# Substitutions in a minibinder against GTP cyclohydrolase I

Target, GTP cyclohydrolase I from a Patescibacteria bacterium (possibly a single domain): MPKINQEKEKVVRNILKLIGENPYRAGLKDTPKRVVQMWKEIFRGYDPKLKPKLRTFLNGENGVAYNQMIVDSGYFFSYCEHHMVPFFGQYYFSYIPDKKIIGLSKIARVIDYYSARLQIQERLVKDAVDELEKALKPKGIGLWTSHYETALNNLLKLRLTCFSFEKFSS

Starting design, a 70-residue minibinder: MSKHERMAKSFAEGMKEWALMLDKHGYINLPQEILDLIDKALENIDKGNLEEAMKNNDEAFEKLWGLMKQ

Predicted starting complex, target first:
Amino acid sequence: MPKINQEKEKVVRNILKLIGENPYRAGLKDTPKRVVQMWKEIFRGYDPKLKPKLRTFLNGENGVAYNQMIVDSGYFFSYCEHHMVPFFGQYYFSYIPDKKIIGLSKIARVIDYYSARLQIQERLVKDAVDELEKALKPKGIGLWTSHYETALNNLLKLRLTCFSFEKFSS
Amino acid sequence: MSKHERMAKSFAEGMKEWALMLDKHGYINLPQEILDLIDKALENIDKGNLEEAMKNNDEAFEKLWGLMKQ
């Protein structure tokens, strides 16, 4: 383990040199260690051991059936794969339950897991919806995001939708 | 069409399909105003007016989300 961390820290020192810094100056001496630890945390979506477990429950098992649309909203924080810069914003999630329901906290955890990657907004939305759709098999499911992109020239508010409808309505 | 125009179009189209399905099955009562905003967004995208399309999408979505929360 220490050899692997030393190699990772060396990569960060080389990045500092590349951008014109002295990685051994006092203010940067510990930066490689901090960056390696930060990457573990912000890119946790690549660790399958950290994938949220989607425990579902049977709709109506306790004598109450959820026939209404279930909604949830929150925030996401991700990293643009083009330049490795943050992009972040709000998500808006809804589904119409069929046989299975899920605790609302699991929705946020799924979005967080797929956000903690190098992403594009389209893939983030699709990855999260695909995971939740497979677990819930709902009558309908939708995920919408809006975000601000910190691109080189502009901050831009963008929205994207990914949705799926089952054909049980006929 | 640019990346951002494709995203705005996908958002408008997806919002429209979702809204119509919710209305069809009685989960919301969809006002024509929301459909008009979505269609205006799509028109503005076709004309290359991305900023106006994004404003139309934002307004339509805020109204739709308000209905969905009820």

The site lay mainly on the target's strands, which presented a largely hydrophobic surface including Y92, I96, W144 and F165. The binder met it with helix 1 (including F11, W18 and M21), loop residue Y27 and helix 3 (F61, W65 and M68). All structures and outcomes here came from computation, and none was measured.

Each variant carried a binder substitution made in the reference, the best design up to that point, and was ranked against it.

## Helices 1 and 3 against the target's strands

M54H ranked about level with the starting design and was not kept. In helix 3, the methionine had only grazed target K157 and L158, and histidine found no stable partner. Binder M7 also lost contact with target E122, at no apparent cost.

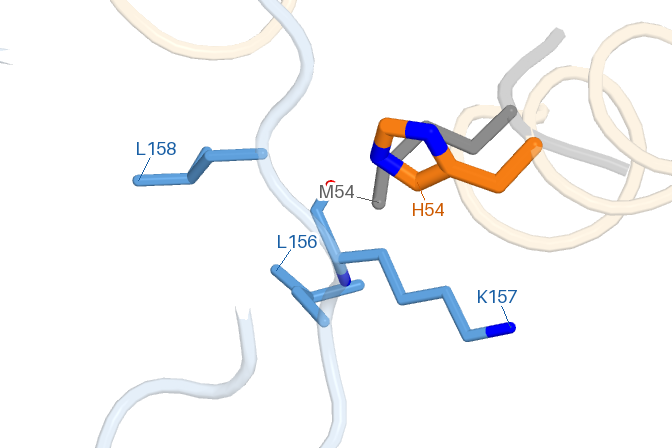
M54H near target L156, K157 and L158, with the old side chain in gray, the new one in orange and target residues in blue, as in all close-ups. Throughout, dashed lines are the polar contacts of just the one model drawn; the discussion ignores those that don't recur across predictions.

M21W ranked higher and became the reference. Methionine at this helix 1 position had rested on target F165, whereas tryptophan reached I96, K139 and K167. Its broad ring probably suited both the isoleucine and the aliphatic stems of the lysines. Binder M54 also settled against target L158 and R159.

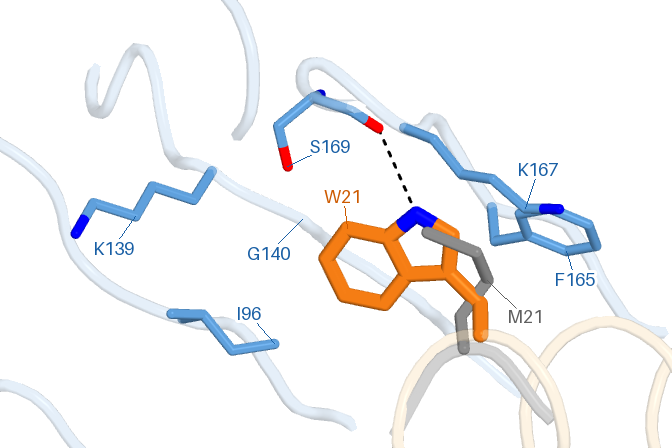
M21W with target I96, K139, G140, F165, K167 and S169.

F61M ranked lower, so the phenylalanine stayed. Its ring, on helix 3, had lain against target Y92 and W144, and methionine retained only W144. The flexible chain may have fitted this space less well, although the lost contact did not by itself establish the cause.

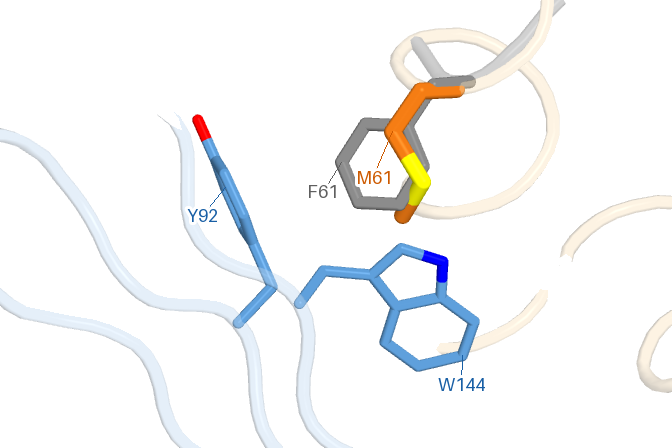
F61M beside target Y92 and W144.

With F11M, the ranking hardly moved, and the reference was retained. The helix 1 phenylalanine had touched target W144 and T161, while methionine kept only T161. An aromatic contact with W144 thus seemed dispensable here when another nonpolar side chain took its place.

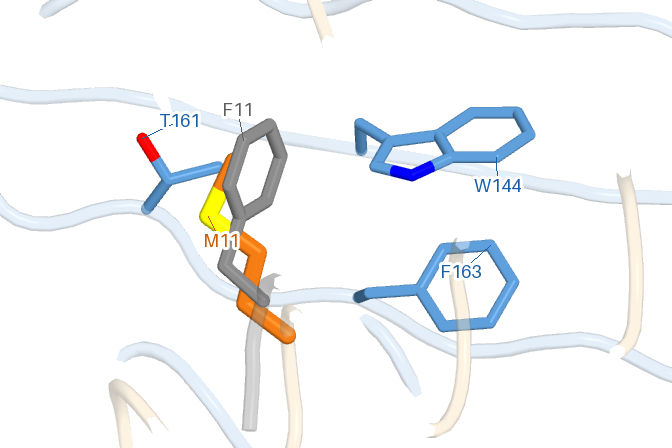
F11M with target W144, T161 and F163.

M68N ranked lower and was dropped. Near the end of helix 3, methionine had covered target M69 and W144. The variant could not be placed reliably on the target, so its contacts were unknown, but a short polar amide would plausibly be a poor match for that hydrophobic patch.

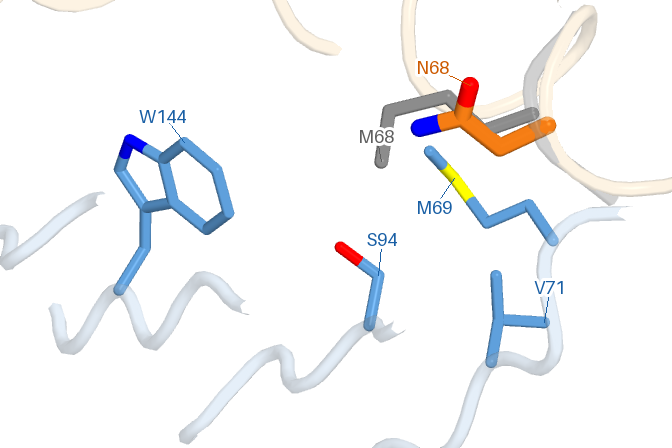
M68N with target M69, V71, S94 and W144.

## Loop positions and the surfaces near target K167 and R159

I28V left the ranking essentially unchanged and was not adopted. Both side chains at this loop position only brushed target M69, so removing a methyl group altered little locally. Binder H4 lost its contact with target L160, and binder M54 its contact with target R159, without a clear penalty.

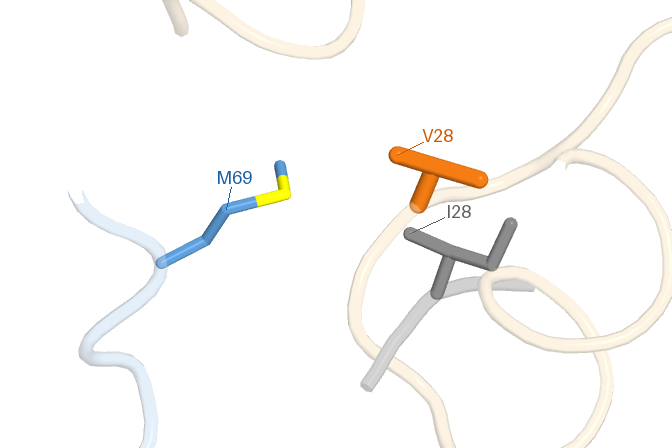
I28V near target M69.

Q70N likewise ranked alongside the reference, which stayed in place. Neither amide at the binder's C-terminus engaged the target consistently, which probably explained why side-chain length did not matter.

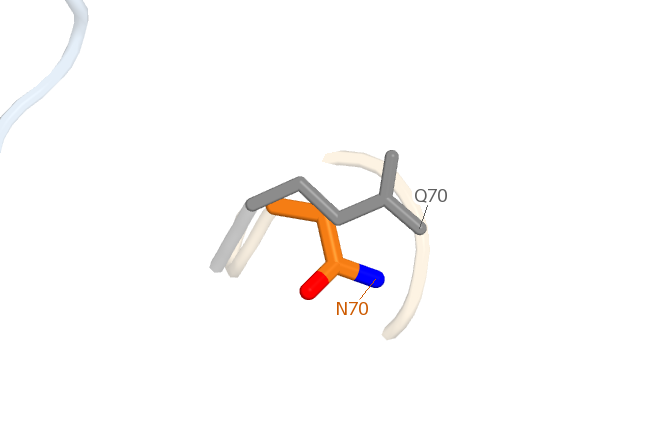
Q70N, with no target residue close enough to be drawn.

E17I ranked far lower and was discarded. The helix 1 glutamate had leaned on target F165 and K167 and formed a salt bridge with the lysine. With isoleucine, no dependable binding arrangement was predicted. Its β-branched, nonpolar side chain may have suited this helical position poorly, but no contacts were available to test that idea.

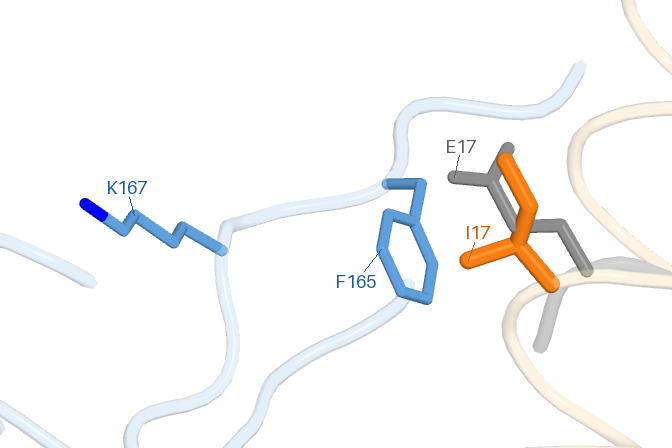
E17I beside target F165 and K167.

L50F made no appreciable difference to the ranking and was not carried forward. The helix 3 leucine had been at the margin of target L158, and phenylalanine made no lasting contact. The added hydrophobic bulk apparently had nothing to cover.

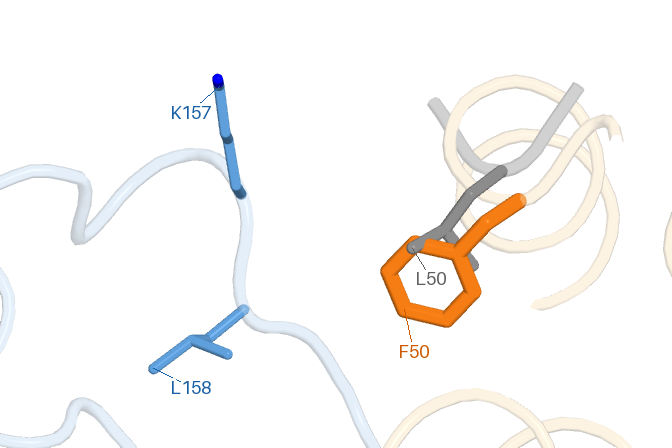
L50F near target K157 and L158.

M54E ranked about the same as the reference, and methionine was retained. Glutamate exchanged packing against target L158 and R159 for a salt bridge with R159, while binder H4 lost contact with target L160. The charge pair may simply have offset the packing given up.

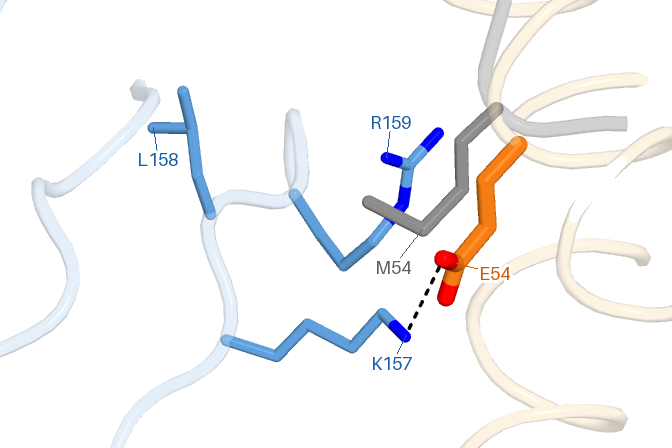
M54E with target K157, L158 and R159.

D58W also ranked level and was set aside. The helix 3 aspartate had formed a salt bridge with target R159. Tryptophan instead lay against target S146, R159 and T161 and hydrogen-bonded to the R159 backbone. Binder E62 took over the salt bridge, but binder M54 lost its hold on target L158 and R159. The gains and losses appeared to balance.

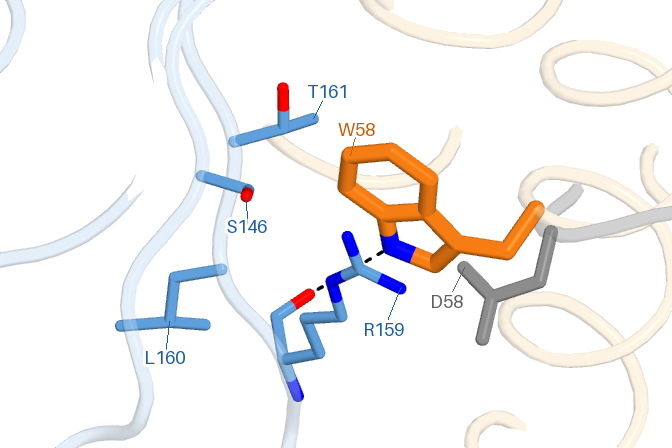
D58W with target S146, R159, L160 and T161.

E17K produced no clear change in rank, and the glutamate stayed. Lysine gave up the salt bridge to target K167 and the packing on F165 and K167, and found no stable partner. The binder also shifted, separating its H4 from target L160, its W18 from target F165 and its W21 from target K167. The contacts did not explain why this was tolerated, but the result argued against the lost salt bridge as the sole cause of the fall with E17I.

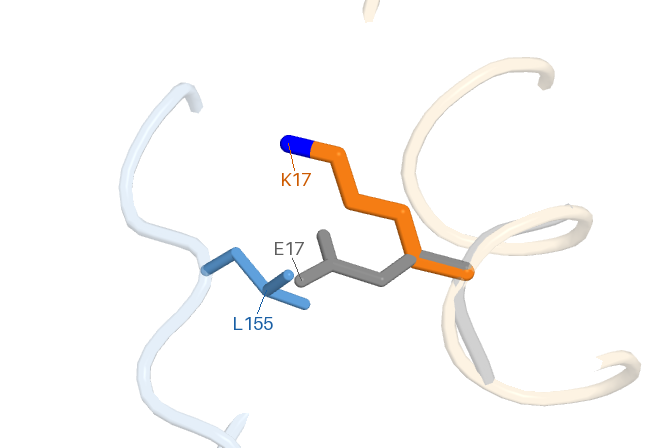
E17K with target L155, the old binder laid onto the new pose.

## The aromatic surface around target W144 and F163

F61Y ranked lower and was rejected. Tyrosine preserved the packing against target Y92 and W144 and added a hydrogen bond to Y92. Binder W21 also gained contact with target G140, and binder W65 with target W144. These additions did not account for the decline, although the hydroxyl may have crowded the site or been costly to bury.

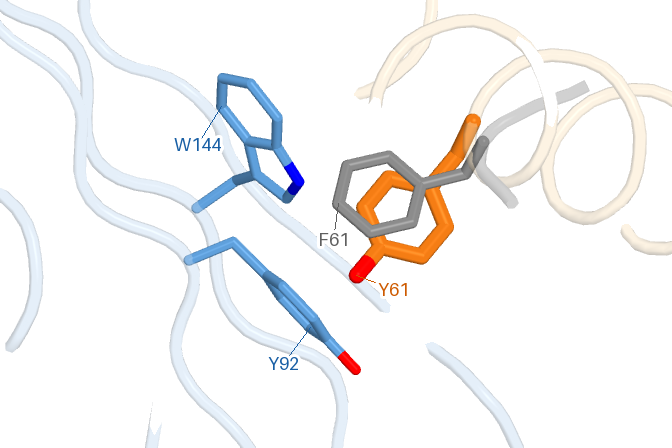
F61Y beside target Y92 and W144.

W18L ranked lower, leaving the reference as it was. The helix 1 tryptophan had spanned target G140, I141, W144, F163 and F165, whereas leucine reached only W144 and F165. Binder E17 also lost its packing on target F165 and its salt bridge with K167. Glycine leaves a strand's surface open, and a large flat ring probably covered this area better than leucine could.

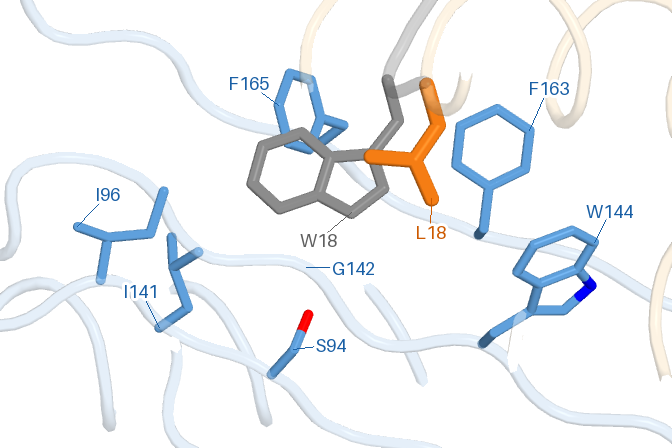
W18L with target S94, I96, I141, G142, W144, F163 and F165.

F61A ranked higher and joined W21 in the reference. Alanine kept the contact with target W144 and gave up Y92. Binder W18 moved off target W144, met G142 and formed a hydrogen bond to S94, while binder W65 gained W144. Binder M54 lost target R159. Given the results with methionine and tyrosine, the likely benefit was room: a small residue at 61 may have let the binder's tryptophans seat more favorably.

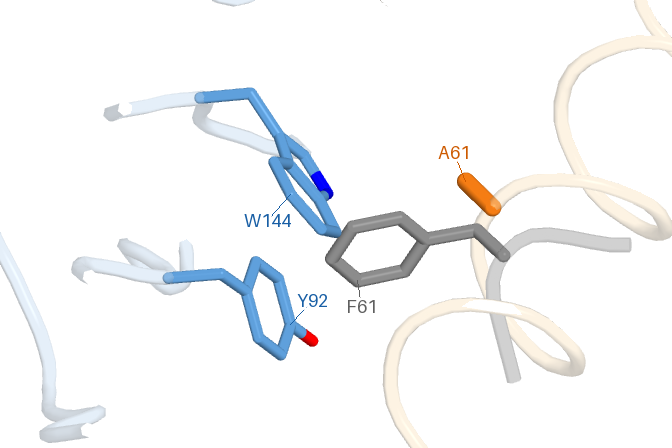
F61A beside target Y92 and W144.

F11Y ranked lower and was not retained. Tyrosine kept the phenylalanine's contacts with target W144 and T161 and added C162, so lost packing was not the explanation. Because methionine had been tolerated here, the cost may have come from placing a hydroxyl in the interface without a hydrogen-bond partner.

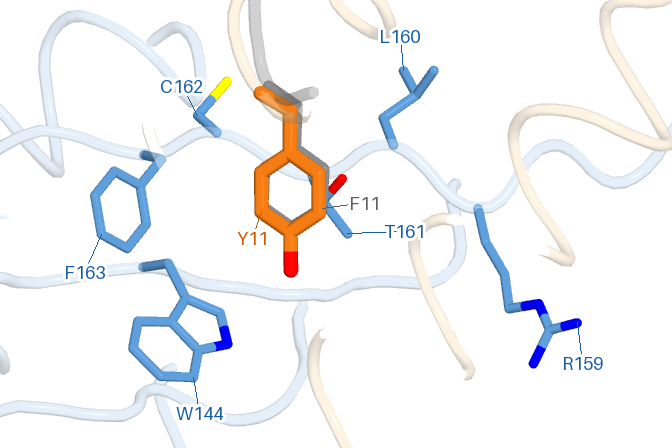
F11Y with target W144, R159, L160, T161, C162 and F163.

G14N ranked higher and was carried forward with W21 and A61. The helix 1 glycine had made no persistent contact. Asparagine hydrogen-bonded to the backbone of target F163 and lay against F163 and F165. Binder M15 also gained contact with target F163, and binder E17 with target K167. The amide probably filled a gap while satisfying an exposed backbone group of the strand.

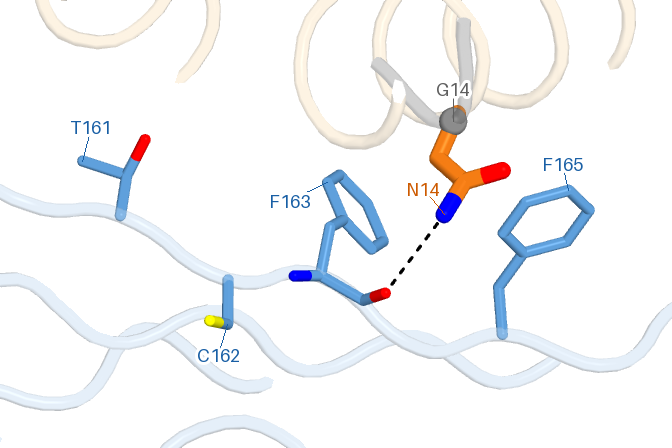
G14N with target T161, C162, F163 and F165.

A61M ranked far lower, and alanine was kept. Methionine added target Y92 to the W144 contact, but helix 1 lost ground: binder H4 lost a hydrogen bond to target E149, and binder M15 and E17 lost their packing on target F163 and K167, respectively. Bulk at 61 appeared to unsettle the fit elsewhere, consistent with the advantage of alanine over phenylalanine.

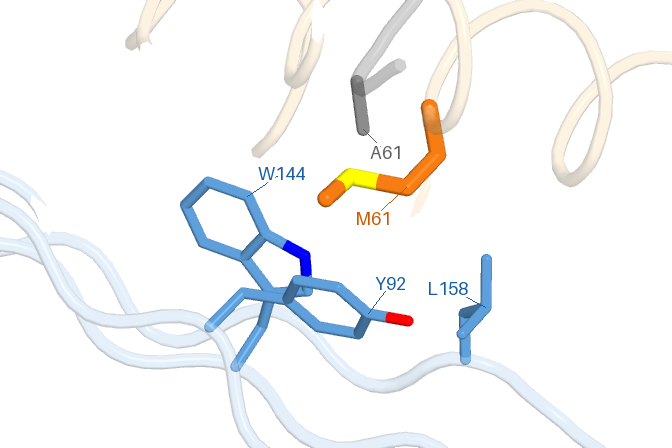
A61M with target Y92, W144 and L158.

## The interface as a whole

The best design combined G14N+M21W+F61A. It ranked far higher than the starting design, and its interface was predicted with confidence.

Final design: MSKHERMAKSFAENMKEWALWLDKHGYINLPQEILDLIDKALENIDKGNLEEAMKNNDEAAEKLWGLMKQ

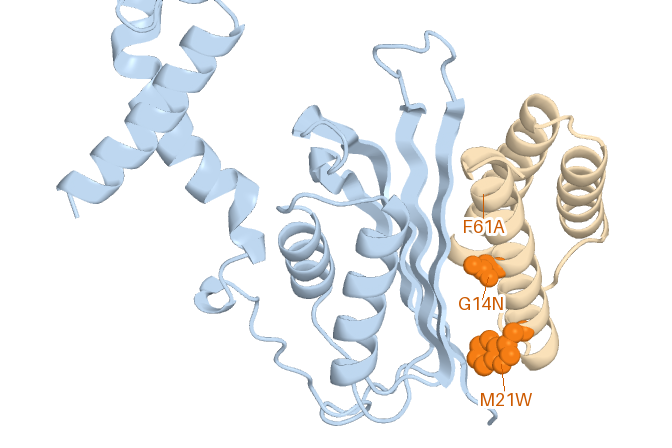
The whole final complex, with the target in pale blue, the binder in pale orange and the side chains that differ from the start as orange spheres.

The predictions favored a binder that covered the target's strands with large rings in specific places: W18 over target G140 to G142, F163 and F165, and W21 against target I96, K139 and K167. On helix 3, they favored a small residue at 61 beside target W144 and a hydrophobic methionine at 68 against target M69 and W144. Binder W65, never varied, covered target V71 to S73, Y92, F93 and W144. Position 11 was best left nonpolar, as phenylalanine or methionine. The favored polar residue at 14, asparagine, had a defined partner in the target F163 backbone, and glutamate at 17 paired with target K167, although lysine there ranked similarly.

The predictions disfavored bulk at binder position 61, tyrosine at 11, a smaller side chain such as leucine at 18, asparagine at 68 and isoleucine at 17. The substitutions tried at 28, 50, 54, 58 and 70 offered no advantage. Added contacts alone were a poor guide to rank, and the favored side chains appeared to be those that fitted their own site while leaving their neighbors well seated.